Mutations in an antibody Fv directed at a DUF3293 protein

The target is a DUF3293 domain-containing protein from Pontibacter lucknowensis.

Target sequence: MQTDYSFTNDSQAITIRLDQNNPDLLAYLQQESITSWAYITAWNPLSFPQTEEYNHSQQQILREQLKDYKVFEGEGKGRDGKWPAEASYFIAGISRDKACEIGLDFGQTAILVSSESLEPELVILHPPSVENNNF

Starting VH and VL, each numbered sequentially: VH: QVQLVQSGAEVKKPGESLKISCKGSGYNFEFYHIGWVRQKPGKGLEWVGIIQPFDGYTRYSPSFQGLVTFSADKSSSTAYLQWSSLQASDTAIYYCARARGAGGFGGYDVWGQGTTVTVSS VL: QSVLTQPPSASGTPGQRVTISCSGGSSNIGGYGVNWYQQLPATAPKLLIYNNNFRPSGVSDRFSGSKSGTSASLAISGLQSVDEADYFCAAIDFTIPAYLFGGGTKLTVL

Computed backbone of the complex, before any changes:
């Protein structure tokens, strides 16, 4: 799966990719002394397409639960353009356990968290063999 | 302190309408789902459904679809559960509860005290 | 009949460890987190465990949860008389869809 996970901090857009090194991300993390991070959306729980109205509402609920963190807005977008971009948050200073807890609370199949090298790690929160097609 | 306070007990006859309330305080009401849960006398818990006060989105358990209506008033931080025509089998305690995250995936972390509804002729 | 199956009762003596089981299927417990609630007599339910093994603030670490496949378990260590209550498991089911409660387990402390 080839996905661009982008966010905009105060001065630049940064794109995170699982299949390559992320020098712009790592430079930003070092500059800001960020030692842990996550990338989370509330869009499309269970990987099941929802209306944009519903997804925006869920994203606002997620934002409220992140109110004590430094958060930047972003989007996850497939490089092949086959599915719509999902509004997302880059969250500085959040632990892996807390990020996983929030992802589970919002029914997300996967999230990104920082590895020990601060490069992205994809964490699967639900078994990938189950597909939900119920609207 | 985060709390949900429900309206008082109701005694009704079959066929009557009823609207009970659940008022939230101590948190940003519109940004959390409110679930409704029924407990018949001596029985377990049954999920009735959810409402999202932010935009009025609702999802009902199939067992309750068409039997009840949820609503919410963001300005008063109050959710409502409503019947147009009560039946004796509606006799139960009705709880409202605040969801963690979305749709109850992380469970319901704050509960109202319950509203007892008695429907008898 | 509840889709999530719990034993109707459980018992233990003070200080013991008691477990309460919850059995479901691939469309609920097998795919999603399990939550546990305690209901003391004549009171509203209280969230004890969410997403399998997380505890809300204020819940004693005597309570723990686990999941394996389509089954979940609530464990209560150092059993106390105040633990005497009804216990419910719960999970989202994505095929209904709905939030499901188990039938409940009445725990008696002897």
């Amino acid at each position: 799966m080839q996905t661009d996970y982008s966010f905009t901090n105060d001065s630049q857009a940064i794109t995170i990719r699982l299949d390559q090194n992320n020098p712009d991300l790592l430079a930003y993390l070092q500059q800001e002394s960020i030692t842990s991070w996550a990338y989370i959306t509330a869009w499309n729980p269970l990987s099941f397409p929802q209306t944009e109205e519903y997804n925006h509402s869920q994203q606002q609920i997620l934002r409220e639960q992140l109110k004590d963190y430094k958060v930047f807005e972003g989007e996850g977008k497939g490089r092949d353009g086959k599915w719509p971009a999902e509004a997302s948050y880059f969250i500085a200073g959040i632990s892996r356990d807390k990020a996983c807890e929030i992802g589970l609370d919002f029914g997300q199949t996967a999230i990104l968290v920082s590895s020990e090298s601060l490069e992205p790690e994809l964490v699967i929160l639900h078994p990938p063999s189950v597909e939900n097609n119920n609207f | 302190q985060v709390q949900l306070v429900q309206s008082g007990a109701e005694v009704k006859k079959p066929g009557e309408s009823l609207k009970i309330s659940c008022k939230g305080s101590g948190y940003n009401f519109e940004f959390y789902h409110i679930g409704w849960v029924r407990q018949k006398p001596g029985k377990g818990l049954e999920w009735v459904g959810i409402i999202q006060p932010f935009d009025g989105y609702t999802r009902y358990s199939p067992s309750f679809q068409g039997l009840v209506t949820f609503s919410a008033d963001k300005s008063s931080s109050t959710a409502y559960l409503q019947w147009s025509s009560l039946q004796a089998s509606d006799t139960a305690i009705y709880y409202c509860a605040r969801a963690r995250g979305a749709g109850g995936f992380g469970g319901y972390d704050v509960w109202g005290q319950g509203t007892t509804v008695t429907v008898s002729s | 009949q509840s889709v999530l199956t719990q034993p109707p009762s459980a018992s233990g003596t003070p200080g013991q460890r008691v477990t309460i089981s919850c059995s479901g299927g691939s469309s609920n417990i097998g795919g999603y987190g399990v939550n546990w609630y305690q209901q003391l007599p004549a009171t509203a339910p209280k969230l004890l465990i969410y997403n399998n093994n997380f505890r809300p603030s204020g819940v004693s670490d005597r309570f723990s949860g686990s999941k394996s496949g389509t089954s979940a378990s609530l464990a209560i260590s150092g059993l106390q008389s105040v633990d005497e209550a009804d216990y419910f498991c719960a999970a989202i089911d994505f095929t209904i869809p709905a939030y499901l409660f188990g039938g409940g387990t009445k725990l008696t402390v002897l």

All structures and binding outcomes here are computed predictions, and none has been measured.

(1) The mutation of A to P at VH position 102 is likely to be highly detrimental to binding relative to the baseline, which is the starting design. VH A102 forms a backbone-to-backbone hydrogen bond with target D105 and rests against target F106, whereas the mutant cannot be placed reliably on the target. Proline restricts the backbone, which CDR-H3 may not accommodate in this sequence context. The baseline stands.

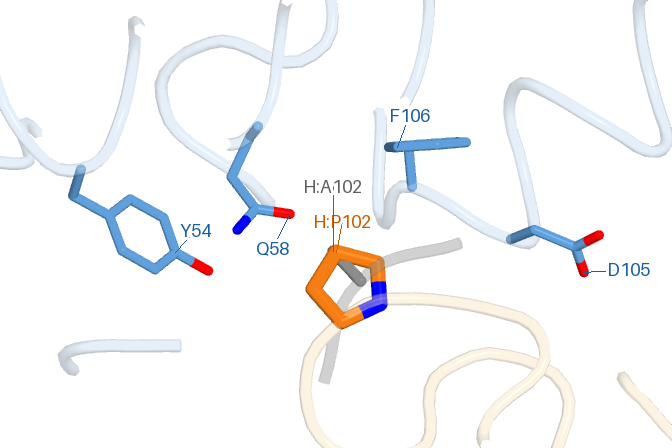
A to P at VH position 102, with the old side chain in gray, the new one in orange and target Y54, Q58, D105 and F106 in blue. In every panel, a dashed line is a polar contact in that particular model; only those that persist from model to model count as bonds in the text.

(2) For G to I at VH position 106, binding is expected to be much weaker than the baseline's. The glycine only grazes target D105, and with isoleucine no dependable complex emerges. A branched side chain may lack room here, or the loop may need the backbone freedom of glycine. The mutation is dropped.

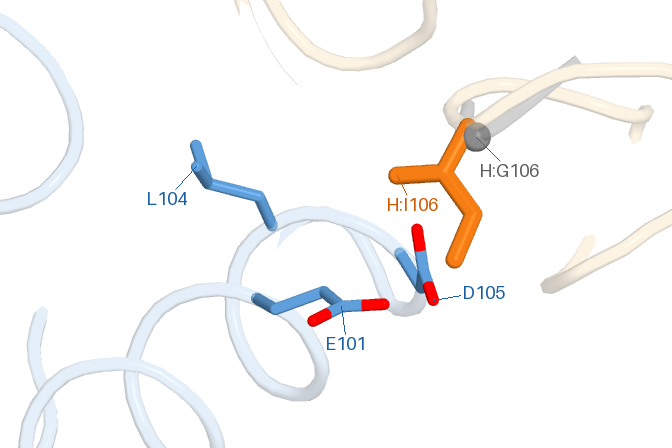
G to I at VH position 106, laid onto the baseline pose, with target E101, L104 and D105.

(3) Together, Y to F at VH position 57, A to P at VH position 102 and G to F at VL position 33 are predicted to render the Fv a far more potent binder. VH F57 keeps the contact with target Y54 and adds E53. VH P102 leaves target D105 and F106 for Q65. VL F33 lies against target L104 and H126, where glycine scarcely reached H126.

The Fv shifts, so that VH F54 meets target I61, while VH R59 and the VH G103 backbone hydrogen-bond to target Q50 and Q58, respectively. VH F31 loses target Q60, and VH R100 loses its salt bridges to target E101 and D105. Added nonpolar packing plausibly outweighs these losses. No single mutation can be credited, but the proline that fails alone is tolerated in this company. This mutant becomes the baseline.

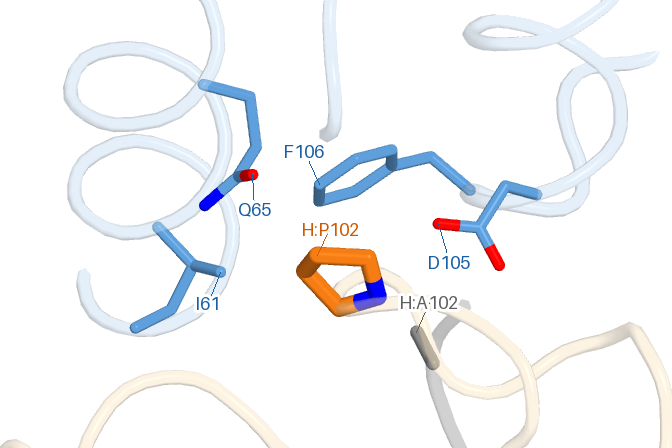
A to P at VH position 102, with the old binder laid onto the new pose, beside target I61, Q65, D105 and F106.

(4) As modelled, D to V at VH position 55 is a gain for binding. Aspartate hydrogen-bonds to target S57, and valine packs against the same residue. Burying a carboxylate may cost more than one hydrogen bond repays, and this one also lies near the like charge of target E53 in the starting design. V55 joins the baseline.

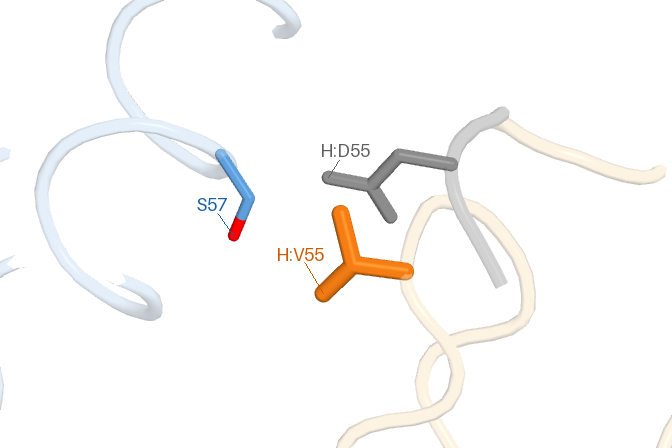
D to V at VH position 55, with target S57.

(5) According to the prediction, P to R at VL position 97 greatly diminishes binding. The proline has no consistent target contact, yet the mutant has no reliable binding mode. Contacts do not explain this, although proline may help hold CDR-L3 in shape. It is retained.

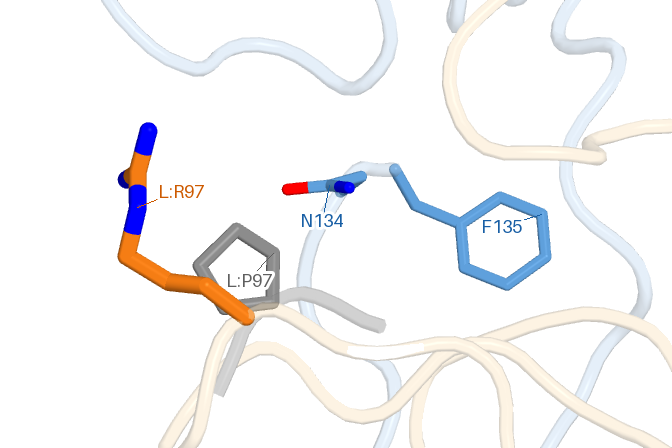
P to R at VL position 97, with target N134 and F135.

(6) H to F at VH position 33 with G to I at VL position 31 gives a much worse predicted binder. VH F33 packs against target Q58, where histidine only brushed Y54 and Q58. VL position 31 goes from grazing target H126 to bonding with it through the backbone and contacting F48 and N132. However, the Fv moves and the backbone hydrogen bond between VH G104 and target D105 breaks, perhaps outweighing the additions. Neither mutation is kept.

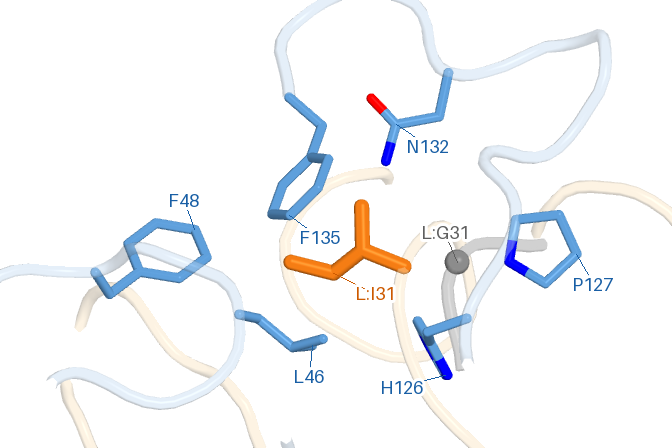
G to I at VL position 31, with target L46, F48, H126 and N132.

(7) R to T at VH position 59 is likely to be detrimental to binding relative to the baseline. Arginine now touches target Q50 only lightly, and threonine has no lasting contact. In the altered pose VH R100 regains its salt bridge to target D105, but VH G103 and G104 lose their backbone hydrogen bonds to that residue, apparently a poor exchange. The baseline is unchanged.

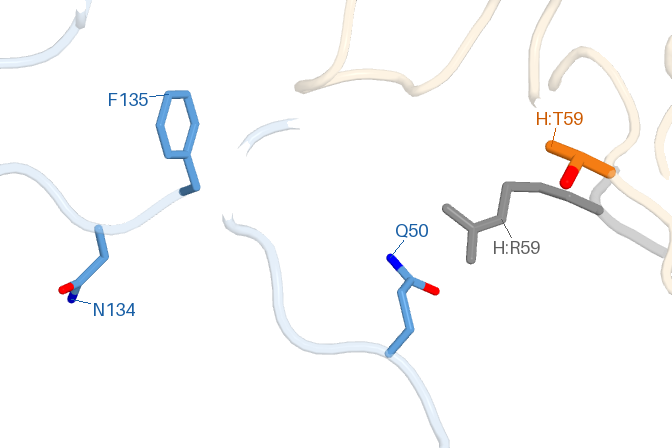
R to T at VH position 59, with target Q50, N134 and F135.

(8) For the VH mutant with H to M at position 33, F to Y at position 57 and G to N at position 103, we expect far weaker binding. In the baseline, VH H33 is marginal, VH F57 lies against target Y54, and the VH G103 backbone bonds to target Q58 and D105. The mutant yields no trustworthy complex. Asparagine may distort the glycine-rich loop, but the three effects cannot be separated. All are discarded.

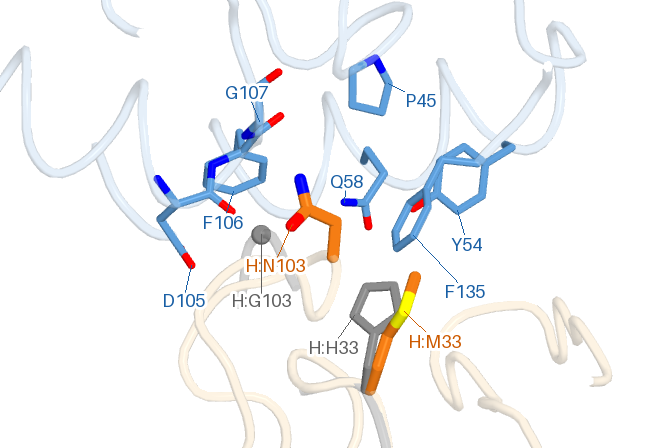
G to N at VH position 103 and H to M at VH position 33, laid onto the baseline pose, with target Y54, Q58, D105 and F106.

(9) In VH, H to N at position 33 and R to H at position 100 are predicted to leave the Fv about as potent as before. VH position 33 loses its faint contacts with target Y54 and Q58, and neither residue at VH position 100 engages the target steadily. Although the pose changes, both original side chains appear dispensable. The baseline is kept.

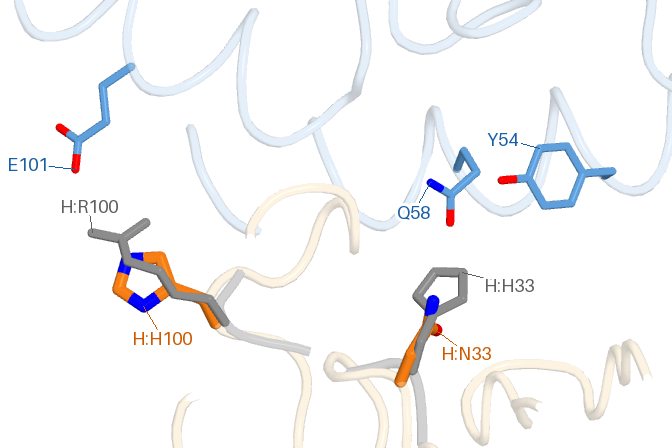
H to N at VH position 33 and R to H at VH position 100, with target Y54, Q58 and E101.

(10) As computed, F to M at VH position 54 with P to S at VH position 102 is a loss for binding. Methionine keeps target I61 but trades Q60 for E64, and serine hydrogen-bonds to target Q65 where proline packed. The Fv repositions, and VH G103 and G104 lose their backbone bonds to target D105. The missing aromatic ring, a looser loop or both could be responsible. The pair is rejected.

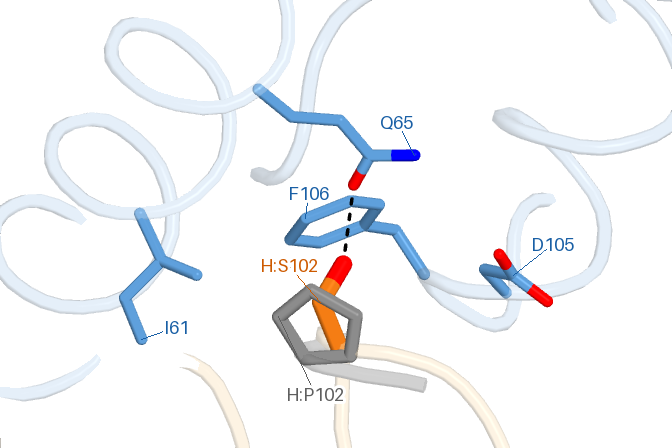
P to S at VH position 102, with target I61, Q65, D105 and F106.

(11) The model indicates that F to G at VH position 57 sharply diminishes binding. Phenylalanine sits against target Y54, and without it the Fv finds no well-defined position. This single mutation suggests that the aromatic packing matters, though glycine may also loosen CDR-H2. VH F57 stays.

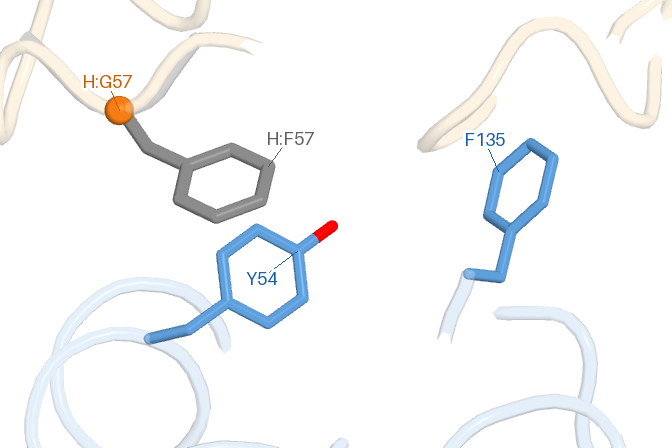
F to G at VH position 57, laid onto the baseline pose, with target Y54 and F135.

(12) R to T at VH position 59 with G to S at VH position 103 makes a worse predicted binder. Threonine again gives up the light contact with target Q50. VH S103 loses glycine's bond to target Q58, but contacts P45 and F106 and bonds to the D105 backbone through both main chain and side chain.

As the pose shifts, VH H33 and the VH P102 backbone bond to target Y54 and Q58, respectively, and VH R100 pairs with target D105. Meanwhile VH Q52 leaves target I61, VH P102 leaves target Q65, and VH G104 loses its backbone bond to target D105. Since the threonine is unfavorable alone, serine is not shown to be harmful, but it provides no rescue. Neither is adopted.

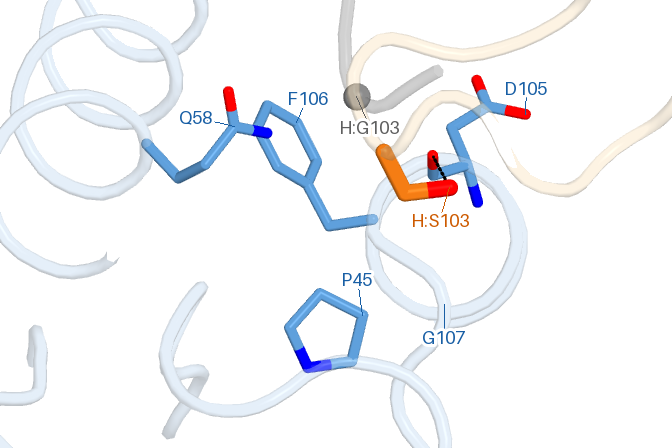
G to S at VH position 103, with target P45, Q58, D105, F106 and G107.

(13) In VH, Q to N at position 52, F to L at position 57 and G to H at position 101 are together likely to be very detrimental to binding. Baseline VH Q52 hydrogen-bonds to target S57 and Q58 and contacts I61, VH F57 meets target Y54, and VH G101 skims target D105. The mutant's placement is uncertain. Shorter reach, lost aromatic packing and crowding are all possible causes. The baseline stands.

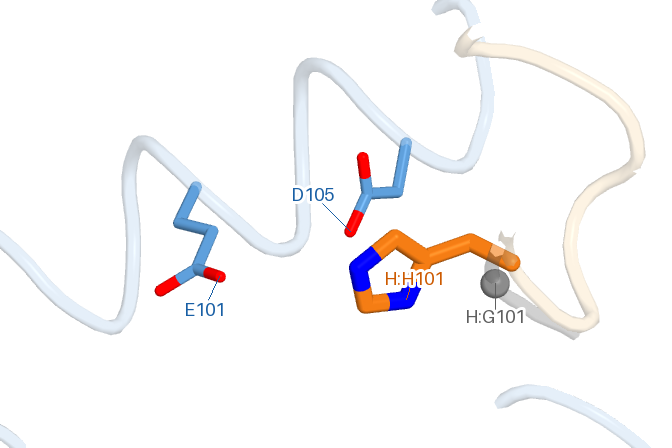
G to H at VH position 101, with target E101 and D105.

(14) For H to Q at VH position 33, binding is expected to be roughly on par with the baseline's. Histidine brushes target Y54 and Q58, and glutamine only Q58. The Fv shifts and VH F31 loses target I61 at no evident cost. VH position 33 seems to tolerate a polar amide, but histidine is retained.

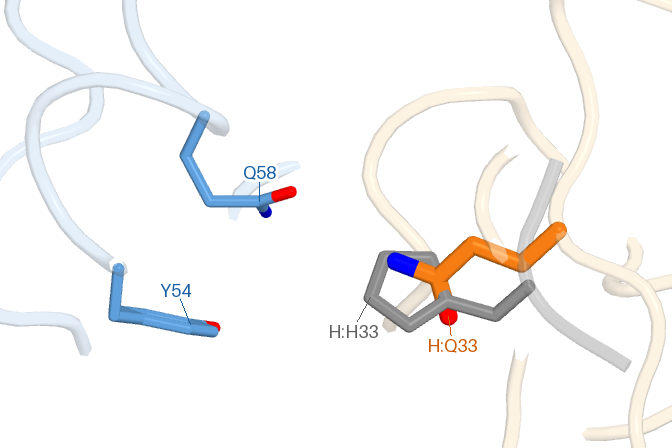
H to Q at VH position 33, with target Y54 and Q58.

(15) F to V at VH position 57 and R to Y at VH position 100 are predicted to render the Fv much less potent. No reliable complex is obtained. VH F57 contacts target Y54 while VH R100 has no steady partner, so loss of the ring is the simpler explanation, although tyrosine may contribute. Both mutations are dropped.

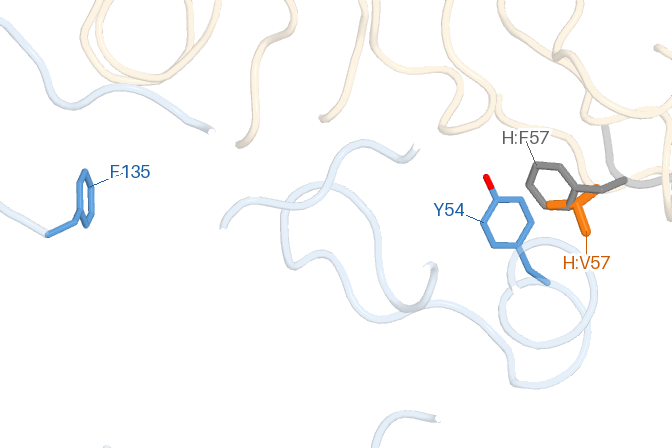
F to V at VH position 57, with target Y54 and F135.

(16) As modelled, R to T at VH position 59, F to N at VL position 94 and T to N at VL position 95 amount to a large loss for binding. In the baseline, VL F94 packs against target L46 and V130, VL T95 has no regular contact, and VH R59 grazes target Q50. The mutant has no settled pose. It fares worse than the VH mutation alone, plausibly because asparagine cannot replace the hydrophobic ring. None is carried forward.

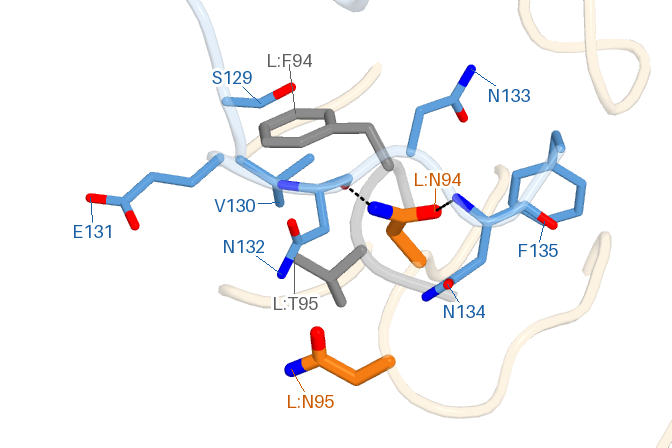
F to N at VL position 94 and T to N at VL position 95, with target S129 through F135.

(17) According to the prediction, A to P at VH position 99 with D to A at VH position 109 enhances binding. Neither position contacts the target steadily before or after, but the VH G104 backbone gains a further hydrogen bond to target D105. The effect is presumably indirect, through the shape of the CDR-H3 base, and cannot be assigned to either mutation. Both enter the baseline.

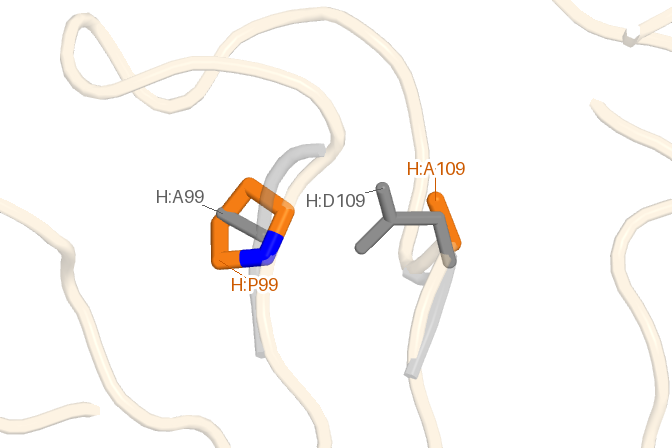
A to P at VH position 99 and D to A at VH position 109, with no target residue near enough to draw.

Mutant 17 is the best design overall, with a confidently modelled interface and far better predicted binding than the start. It carries VH V55, F57, P99, P102 and A109, and VL F33.

Final sequences: VH: QVQLVQSGAEVKKPGESLKISCKGSGYNFEFYHIGWVRQKPGKGLEWVGIIQPFVGFTRYSPSFQGLVTFSADKSSSTAYLQWSSLQASDTAIYYCARPRGPGGFGGYAVWGQGTTVTVSS VL: QSVLTQPPSASGTPGQRVTISCSGGSSNIGGYFVNWYQQLPATAPKLLIYNNNFRPSGVSDRFSGSKSGTSASLAISGLQSVDEADYFCAAIDFTIPAYLFGGGTKLTVL

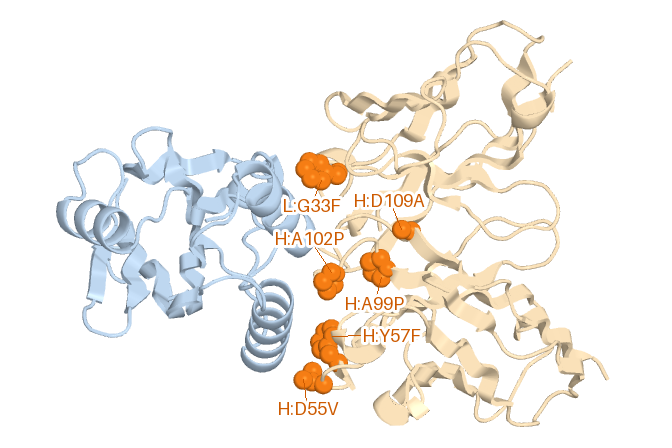
The whole final complex, with the target in pale blue, the binder in pale orange and side chains that differ from the start as orange spheres.

The predictions favor a CDR-H3 that presents its backbone to target D105. VH G103, G104 and F105 all bond to that residue, and the VH F105 ring also covers target P45, L46, F106 and G107. Every weaker mutant with a defined pose loses the bond from VH G104, and a salt bridge from VH R100 does not compensate.

Along the target helix from Y54 to Q65, they favor aromatic rings at VH positions 31, 54 and 57, a hydrogen-bonding glutamine at VH 52, and valine over aspartate at VH 55. Proline suits VH 102 in combination, though not alone in the starting design. The aromatic VL Y32, F33 and F94 complete the interface over target L46, F48, L104 and H126.

The predictions disfavor removing the ring at VH 57, adding bulk at VH G106 and, less certainly, making VL 94 polar. VH R59 and VL P97 are worth preserving despite having little or no target contact, and extra contacts appear unhelpful when they displace the CDR-H3 backbone from target D105.